# Reading a nanobody's interface with a fungal tyrosine phosphatase

The starting design is a 118-residue nanobody that sits against a mostly helical patch of a protein-tyrosine phosphatase from Mucoromycota, using all three CDR loops and part of its framework. Every structure and binding outcome here comes from computation, not from experiment.

Target sequence, possibly a single domain of the protein: MSASWSPSPLIPPFRFGTVEHEVYRGAYPKQRNLRYLKRLKLKTILSLIPDAPDAIFQGFCAQQGIRSIHLPVDKVKDNVPLTYNRAVEAVQVIIDQENLPIYIHCLDGASVTGLVVCCLRKLQTWSVPSAMGEFLR

Starting nanobody: QVQLVESGGGLVQPGGSLRLSCAASGFTSPPLAMNWYRQVPGQGLEWVTSILLNGRAYYADSVKGRFTVSRDNPKSTVSLQMNSLKPEDTGVYYCMALGGILSLDRHWGQGTQVTVSS

Predicted structure:
């Protein structure tokens, strides 16, 4: 039972998590999640989903001044949920400080989003060991 | 198949300049990052600089202000302009691309020798 005097609870999107400073991940946000996302003061939401986000989602982004970026993720016959080109595009959006704070999501918040995070971690490990720490902060 | 070929190495006097190039081929799309590493005699492999697909560049403290990296994504090339060279910069310079199918594998060139000596 939540505190009796509190406003309605803030409900994060399914599988919500913090990847690093001002970089968040999770599933496709439902209407009940939008109050939670509003508190993150997001500049950008990156949607890795087959179709464009729905009207409620787009309306929320417009109302809050959030840039909605849609990178379509098609279902491929080889069971690869995300192409290399699409993963590169997603990481490019995330590493651009002008897009932060950013929320990255797919439908379920696991497979496609996880692949993008894995790619980001490889970049941090091999390309910019010292400077990535500055970027991450 | 993926291939990286470095060029532009050579012998130069202290204070001189060299421009290294790395041509990447066999990638289906431009690598996420292009990197320069160097093997200094008697020491391990040392990161020198990185340039990301969006053009943002990063430098090791030892070369900052003297080296400039750039990339030409349509041509899949990266260049390293090295100015005010010191004997400490002597080594074999390797190009490394972070990219590939699904796993963002590391791809290395064969290296080019840079010698800074009077």
């Amino acid at each position: 039972m939540s505190a009796s005097w509190s406003p309605s609870p803030l409900i994060p999107p399914f599988r919500f998590g913090t990847v690093e400073h001002e970089v968040y991940r999770g599933a496709y946000p439902k209407q009940r999640n939008l109050r939670y996302l509003k508190r993150l003061k997001l500049k950008t939401i990156l949607s890795l989903i087959p179709d464009a986000p729905d009207a409620i989602f787009q309306g929320f982004c417009a109302q809050q001044g959030i840039r909605s970026i849609h990178l379509p993720v098609d279902k491929v016959k080889d069971n690869v949920p995300l192409t290399y080109n699409r993963a590169v595009e997603a990481v490019q959006v995330i590493i651009d400080q002008e897009n932060l704070p950013i929320y990255i999501h797919c439908l379920d918040g696991a497979s496609v989003t996880g692949l993008v995070v894995c790619c980001l971690r490889k970049l941090q490990t091999w390309s910019v060991p010292s400077a990535m720490g500055e970027f991450l902060r | 198949q993926v291939q990286l070929v470095e060029s532009g190495g050579g012998l130069v006097q202290p204070g001189g300049s060299l421009r290294l190039s790395c041509a990447a081929s066999g990638f289906t799309s431009p690598p996420l990052a292009m990197n320069w590493y160097r093997q200094v005699p008697g020491q391990g492999l040392e990161w020198v600089t990185s340039i990301l697909l969006n053009g943002r560049a990063y430098y090791a403290d030892s070369v900052k202000g003297r080296f400039t990296v750039s990339r030409d994504n349509p041509k899949s090339t990266v260049s390293l302009q090295m100015n005010s060279l010191k004997p400490e910069d002597t080594g074999v310079y390797y190009c490394m691309a972070l990219g590939g199918i699904l796993s963002l594998d590391r791809h290395w060139g064969q290296g080019t020798q840079v010698t800074v000596s009077s």

Residues are numbered sequentially along each chain, without an antibody numbering scheme. CDR1 lies by the target's Tyr84, Asn85 and Val91, CDR2 covers Val88, Gln92 and Ile95, and CDR3 meets Cys119, Lys122, Leu123 and Trp126. The nanobody's Asn35, Tyr37, Trp47 and Ser50 form hydrogen bonds along the target's Trp126 and Ser127.

Each candidate carries substitutions in the nanobody and is compared with the parent sequence, the best design up to that point.

## Tyr58 to Phe and Arg106 to Lys

Computed binding goes down with this pair. In the parent sequence, Tyr58 in CDR2 rests against the target's Val128, and Arg106 in CDR3 lies along its Trp126. Phe drops a hydroxyl, while Lys keeps the charge but lacks the flat guanidinium group that can stack on a ring. The candidate cannot be placed reliably on the target, and either substitution could be responsible.

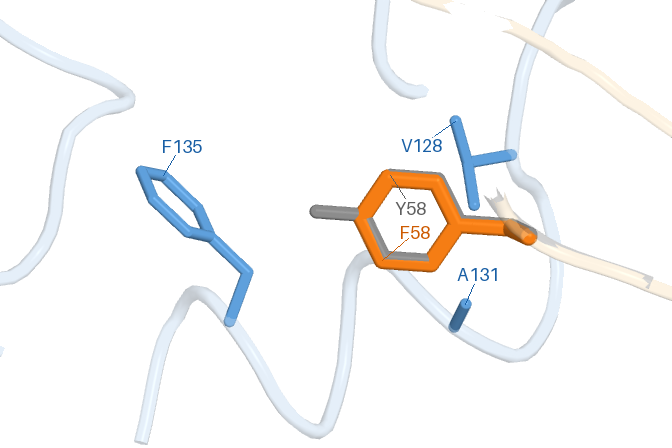
Tyr58 to Phe, overlaid on the parent's pose near the target's Val128, Ala131 and Phe135, with the old side chain gray, the new one orange and target residues blue. These views use one predicted model apiece and draw its polar contacts as dashes; the text counts only contacts that most of the models share.

## Ser29 to His and Gly100 to Asp

This candidate is a poorer predicted binder. Ser29 in CDR1 touches the target's Tyr84 and hydrogen bonds to Asn85, while Gly100 in CDR3 only grazes Tyr84. A bulky His might disrupt that bond, or Asp might stiffen the loop and bring unwelcome charge. With no trustworthy model of the new complex, both remain guesses.

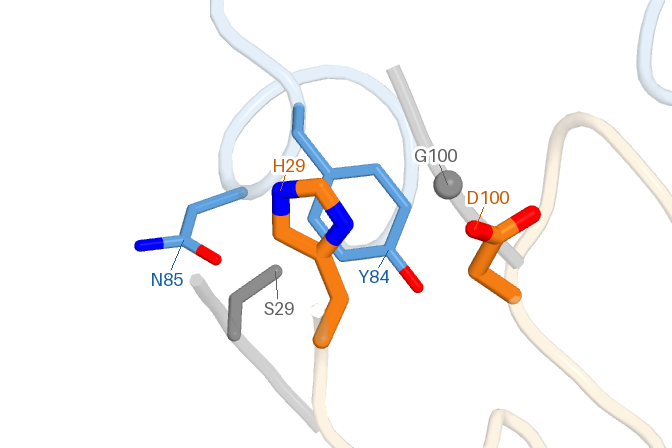
Ser29 to His and Gly100 to Asp, with the target's Tyr84 and Asn85.

## Ser103 to Thr

One added methyl group in CDR3 lowers computed binding. Ser103 hydrogen bonds through its backbone to the target's Lys122, a bond Thr could in principle keep. Yet the candidate finds no dependable position on the target, and the contacts do not explain why.

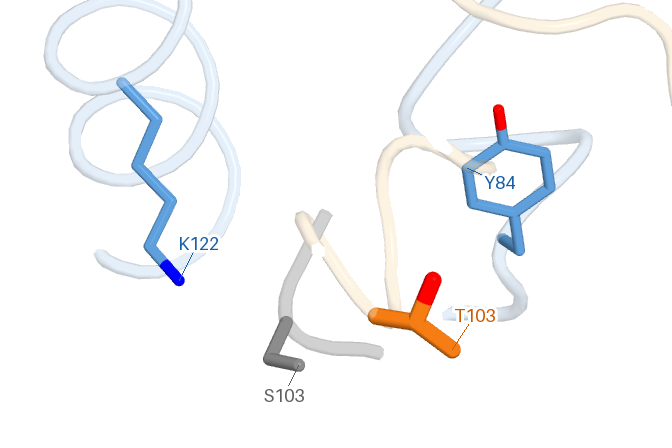
Ser103 to Thr, superimposed on the parent's pose beside the target's Tyr84 and Lys122.

## Leu104 to Gly

Predicted binding falls here. Leu104 in CDR3 nestles against the target's Cys119 and Lys122, whose long hydrocarbon stem can partner a greasy side chain. Gly has nothing to fill that space and makes the loop more flexible. The new placement is uncertain, but lost hydrophobic packing is a plausible cause.

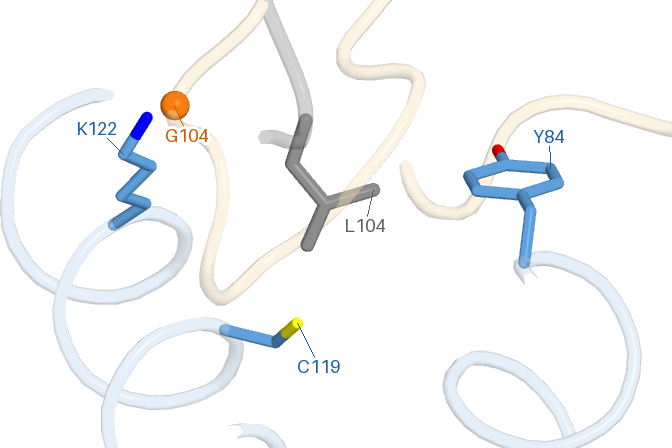
Leu104 to Gly, laid over the parent's pose with the target's Tyr84, Cys119 and Lys122.

## Pro31 to Met

The result is a poorer predicted binder. Pro31 in CDR1 only brushes the target's Tyr84, so there is little direct contact to lose, yet the Met candidate has no reliable bound arrangement. Proline's ring may help hold the loop in shape.

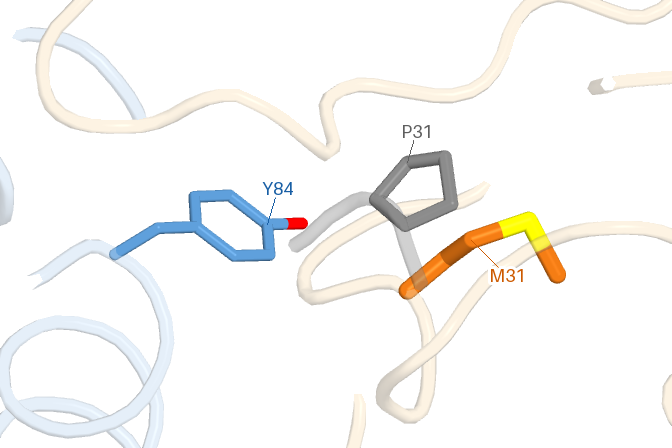
Pro31 to Met, next to the target's Tyr84.

## Leu32 to Ile and Leu52 to Phe

Together these bring computed binding down. Leu32 in CDR1 contacts the target's Val91 and Leu123, and its backbone hydrogen bonds to Tyr84. Leu52 in CDR2 sits against the target's Ile95 and Leu123. Both replacements are hydrophobic, so earlier branching at 32 or extra bulk at 52 may spoil the fit, though the model is too uncertain to show it.

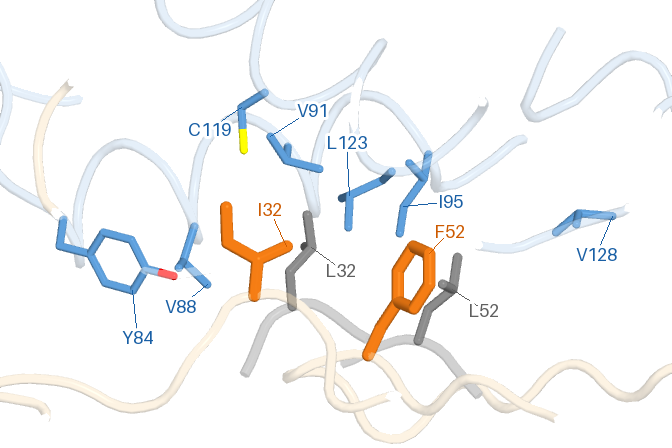
Leu32 to Ile and Leu52 to Phe, among target residues including Val91, Ile95 and Leu123.

## Leu32 to Phe and Leu52 to Val

This combination is also a poorer predicted binder. The same leucines flanking the target's Leu123 change, with 32 now growing and 52 shrinking, and again no convincing complex emerges. Hydrophobicity alone seems insufficient here, but neither pair isolates the sensitive position.

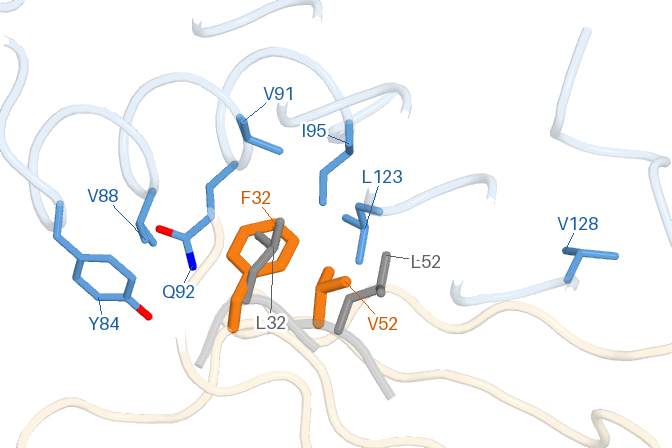
Leu32 to Phe and Leu52 to Val, with target residues including Val88, Val91, Ile95 and Leu123.

## Ala33 to Ser and Arg106 to Pro

Computed binding goes up sharply, and this candidate becomes the parent sequence. Ala33 in CDR1 only skims the target's Leu123 and Ser127, whereas Ser33 hydrogen bonds to Ser127, adding a small polar group to an already polar cluster.

Pro106 keeps the contact with the target's Trp126, and the framework's Tyr37 and Trp108 now press against that residue too. Proline often sits well on aromatic rings and may also steady CDR3. The gain belongs to the pair, since neither substitution is tested alone.

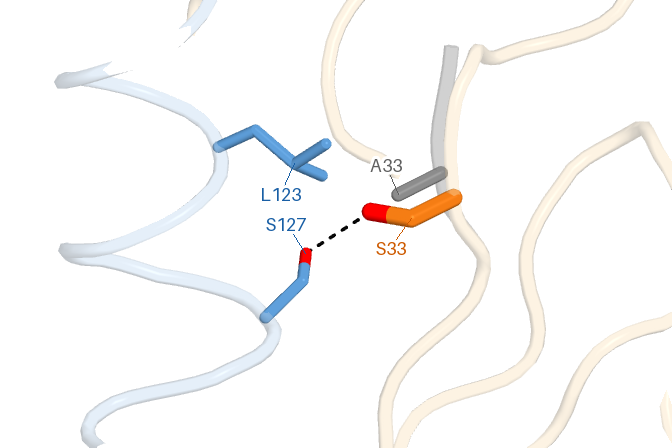
Ala33 to Ser, beside the target's Leu123 and Ser127.

## Leu52 to Ile

Predicted binding holds about level, so Leu52 stays. In the current parent sequence it touches the target's Leu123 and Phe135, while Ile keeps Leu123 and trades Phe135 for Ile95. The nanobody's Leu53 gains contact with Val88, but its Tyr37 stops leaning on Trp126 and its Asp105 loses a salt bridge to Lys122. This greasy patch apparently accepts either isomer.

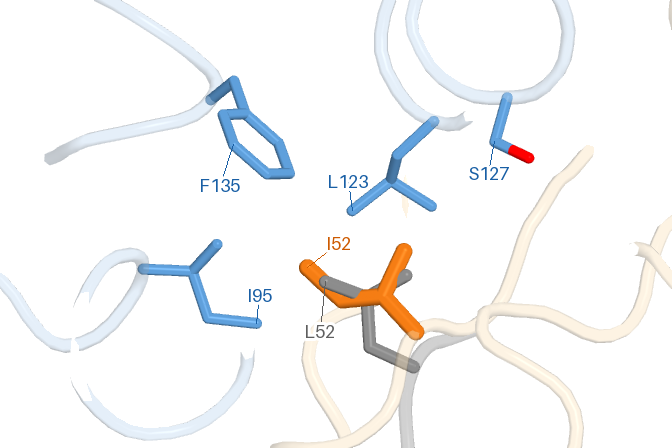
Leu52 to Ile, with the target's Ile95, Leu123, Ser127 and Phe135.

## Leu53 to Phe

This CDR2 substitution gives a better predicted binder and is carried forward. Leu53 touches the target's Gln92, while the larger Phe ring reaches both Gln92 and Val88. The nanobody's Asn54 also comes against Gln92, and its Leu102 against Val80.

Broader coverage of the target's helix probably helps. Binding is predicted to improve even though the nanobody gives up Tyr37's packing with Trp126 and Asp105's salt bridge to Lys122.

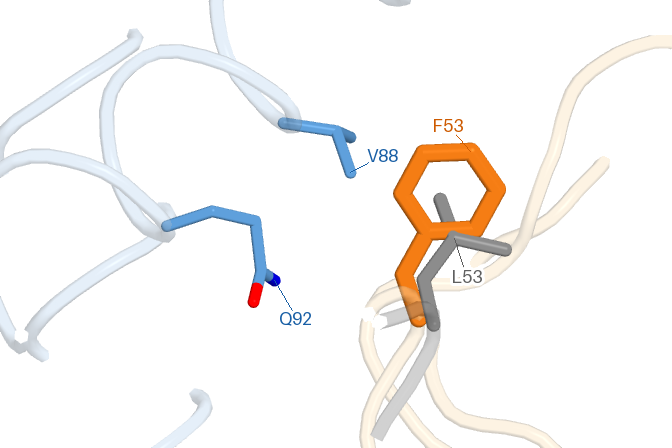
Leu53 to Phe near the target's Val88 and Gln92, with the old binder overlaid on the new pose.

## Tyr58 to His and Gly99 to Leu

Computed binding drops steeply. His offers a smaller, more polar ring than Tyr58 to the target's Val128. Gly99 in CDR3 has no consistent target contact, but Leu could crowd the loop or restrict its turn. The complex cannot be modelled with confidence. Both candidates that replace Tyr58 lose ground, though each carries a second substitution that could be the cause.

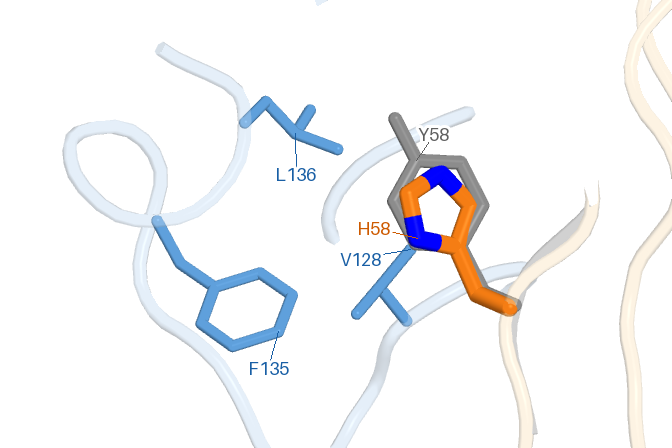
Tyr58 to His, superimposed on the parent's pose near the target's Val128, Phe135 and Leu136.

## Leu102 to Val

Computed binding is essentially unchanged, and the parent sequence keeps Leu. Leu102 in CDR3 lies against the target's Val80, Pro81 and Tyr84. The shorter Val retains Val80 and Pro81 but no longer reaches Tyr84, suggesting that a smaller hydrophobic side chain is enough here.

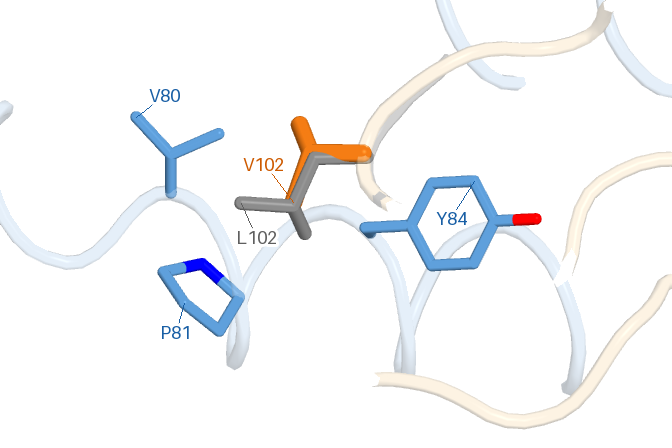
Leu102 to Val, with the target's Val80, Pro81 and Tyr84.

## Pro30 to Leu

Computed binding goes up, and Leu30 joins the parent sequence. Pro30 in CDR1 makes only glancing contact with the target's Asn85 and Val88. Leu settles against both and hydrogen bonds to Asn85 through its backbone. In CDR2, Phe53 and Asn54 gain backbone hydrogen bonds to the target's Gln92. Leu's longer reach and freer backbone probably let both loops sit more snugly along the helix.

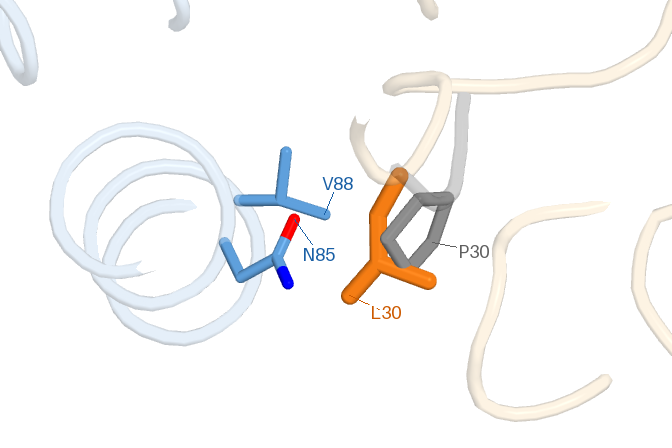
Pro30 to Leu, beside the target's Asn85 and Val88.

## Leu102 to Lys

This candidate is a far poorer predicted binder. Leu102 covers the target's Val80, Pro81 and Tyr84, with a backbone hydrogen bond to Tyr84, whereas Lys makes no lasting contact. The nanobody's Gly100 and Leu104 pick up Tyr84 and its Phe53 meets Val88, but Leu30 loses its hold on Asn85 and Val88. Since Val is tolerated, the likely problem is putting a charge on a nonpolar patch.

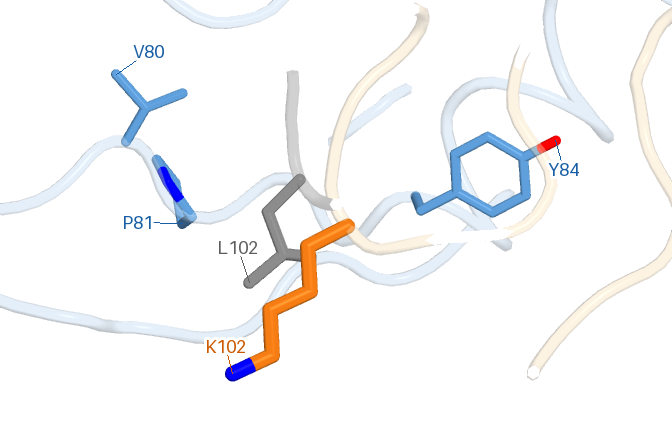
Leu102 to Lys, with the target's Val80, Pro81 and Tyr84.

## Leu30 to Thr and Leu104 to Lys

Predicted binding falls a long way. Thr30 gives up Leu's contacts with the target's Asn85 and Val88 and merely brushes Tyr84. Lys104 leaves the target's Cys118, Cys119 and Lys122, perhaps repelled by the last of these.

The nanobody's Trp47 also loses Ser127, and its Phe53 loses the hydrogen bond to Gln92. New contacts from Phe53, Gly99 and Gly100 do not appear to compensate. The substitutions cannot be separated, though the earlier Gly result also suggests that 104 needs hydrophobic bulk.

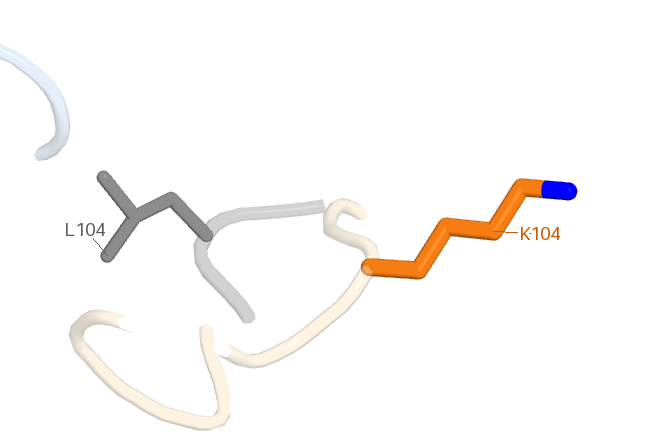
Leu104 to Lys, with the old binder laid over the new pose and no target residue close enough to draw.

## The resulting design

The best design combines Pro30 to Leu, Ala33 to Ser, Leu53 to Phe and Arg106 to Pro. It is a far better predicted binder than the start, with a confidently modelled interface.

Final nanobody: QVQLVESGGGLVQPGGSLRLSCAASGFTSLPLSMNWYRQVPGQGLEWVTSILFNGRAYYADSVKGRFTVSRDNPKSTVSLQMNSLKPEDTGVYYCMALGGILSLDPHWGQGTQVTVSS

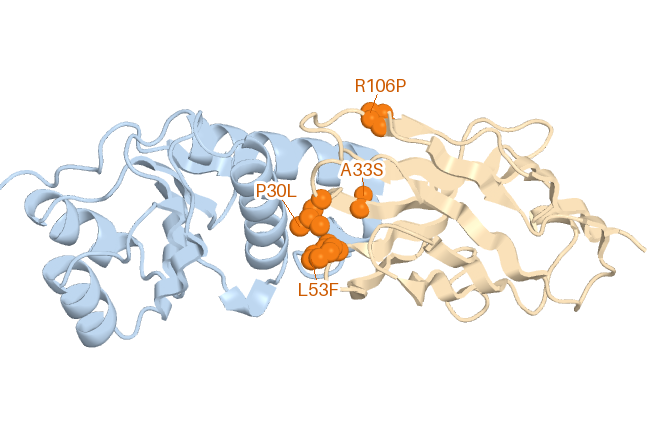
The final complex, with the target pale blue, the nanobody pale orange and the side chains that differ from the start as orange spheres.

## What this target wants from a binder

The predictions favor hydrophobic coverage of the target's helices. The nanobody's Leu30 covers Asn85 and Val88, Leu32 meets Val88, Val91 and Cys119, and Leu or Ile at 52 meets Ile95 and Leu123. Position 53 prefers Phe to Leu, and its backbone bonds to Gln92, as does that of Asn54. In CDR3, Leu or Val at 102 suits Val80 and Pro81, while Leu104 suits Cys118, Cys119 and Lys122.

Around the target's Trp126, the favored design places Tyr37, Met96, Leu98, Pro106 and Trp108. The target's Ser127 takes hydrogen bonds from the nanobody's Ser33, Asn35, Trp47 and Ser50, and Tyr58 covers the neighboring Val128.

The predictions argue against Lys at 102, Gly at 104, Met at 31 and Thr at 103. Evidence from paired substitutions is less direct, but suggests caution about charge at 104, reshaping Leu32, replacing Tyr58 or adding side chains to the CDR3 glycines.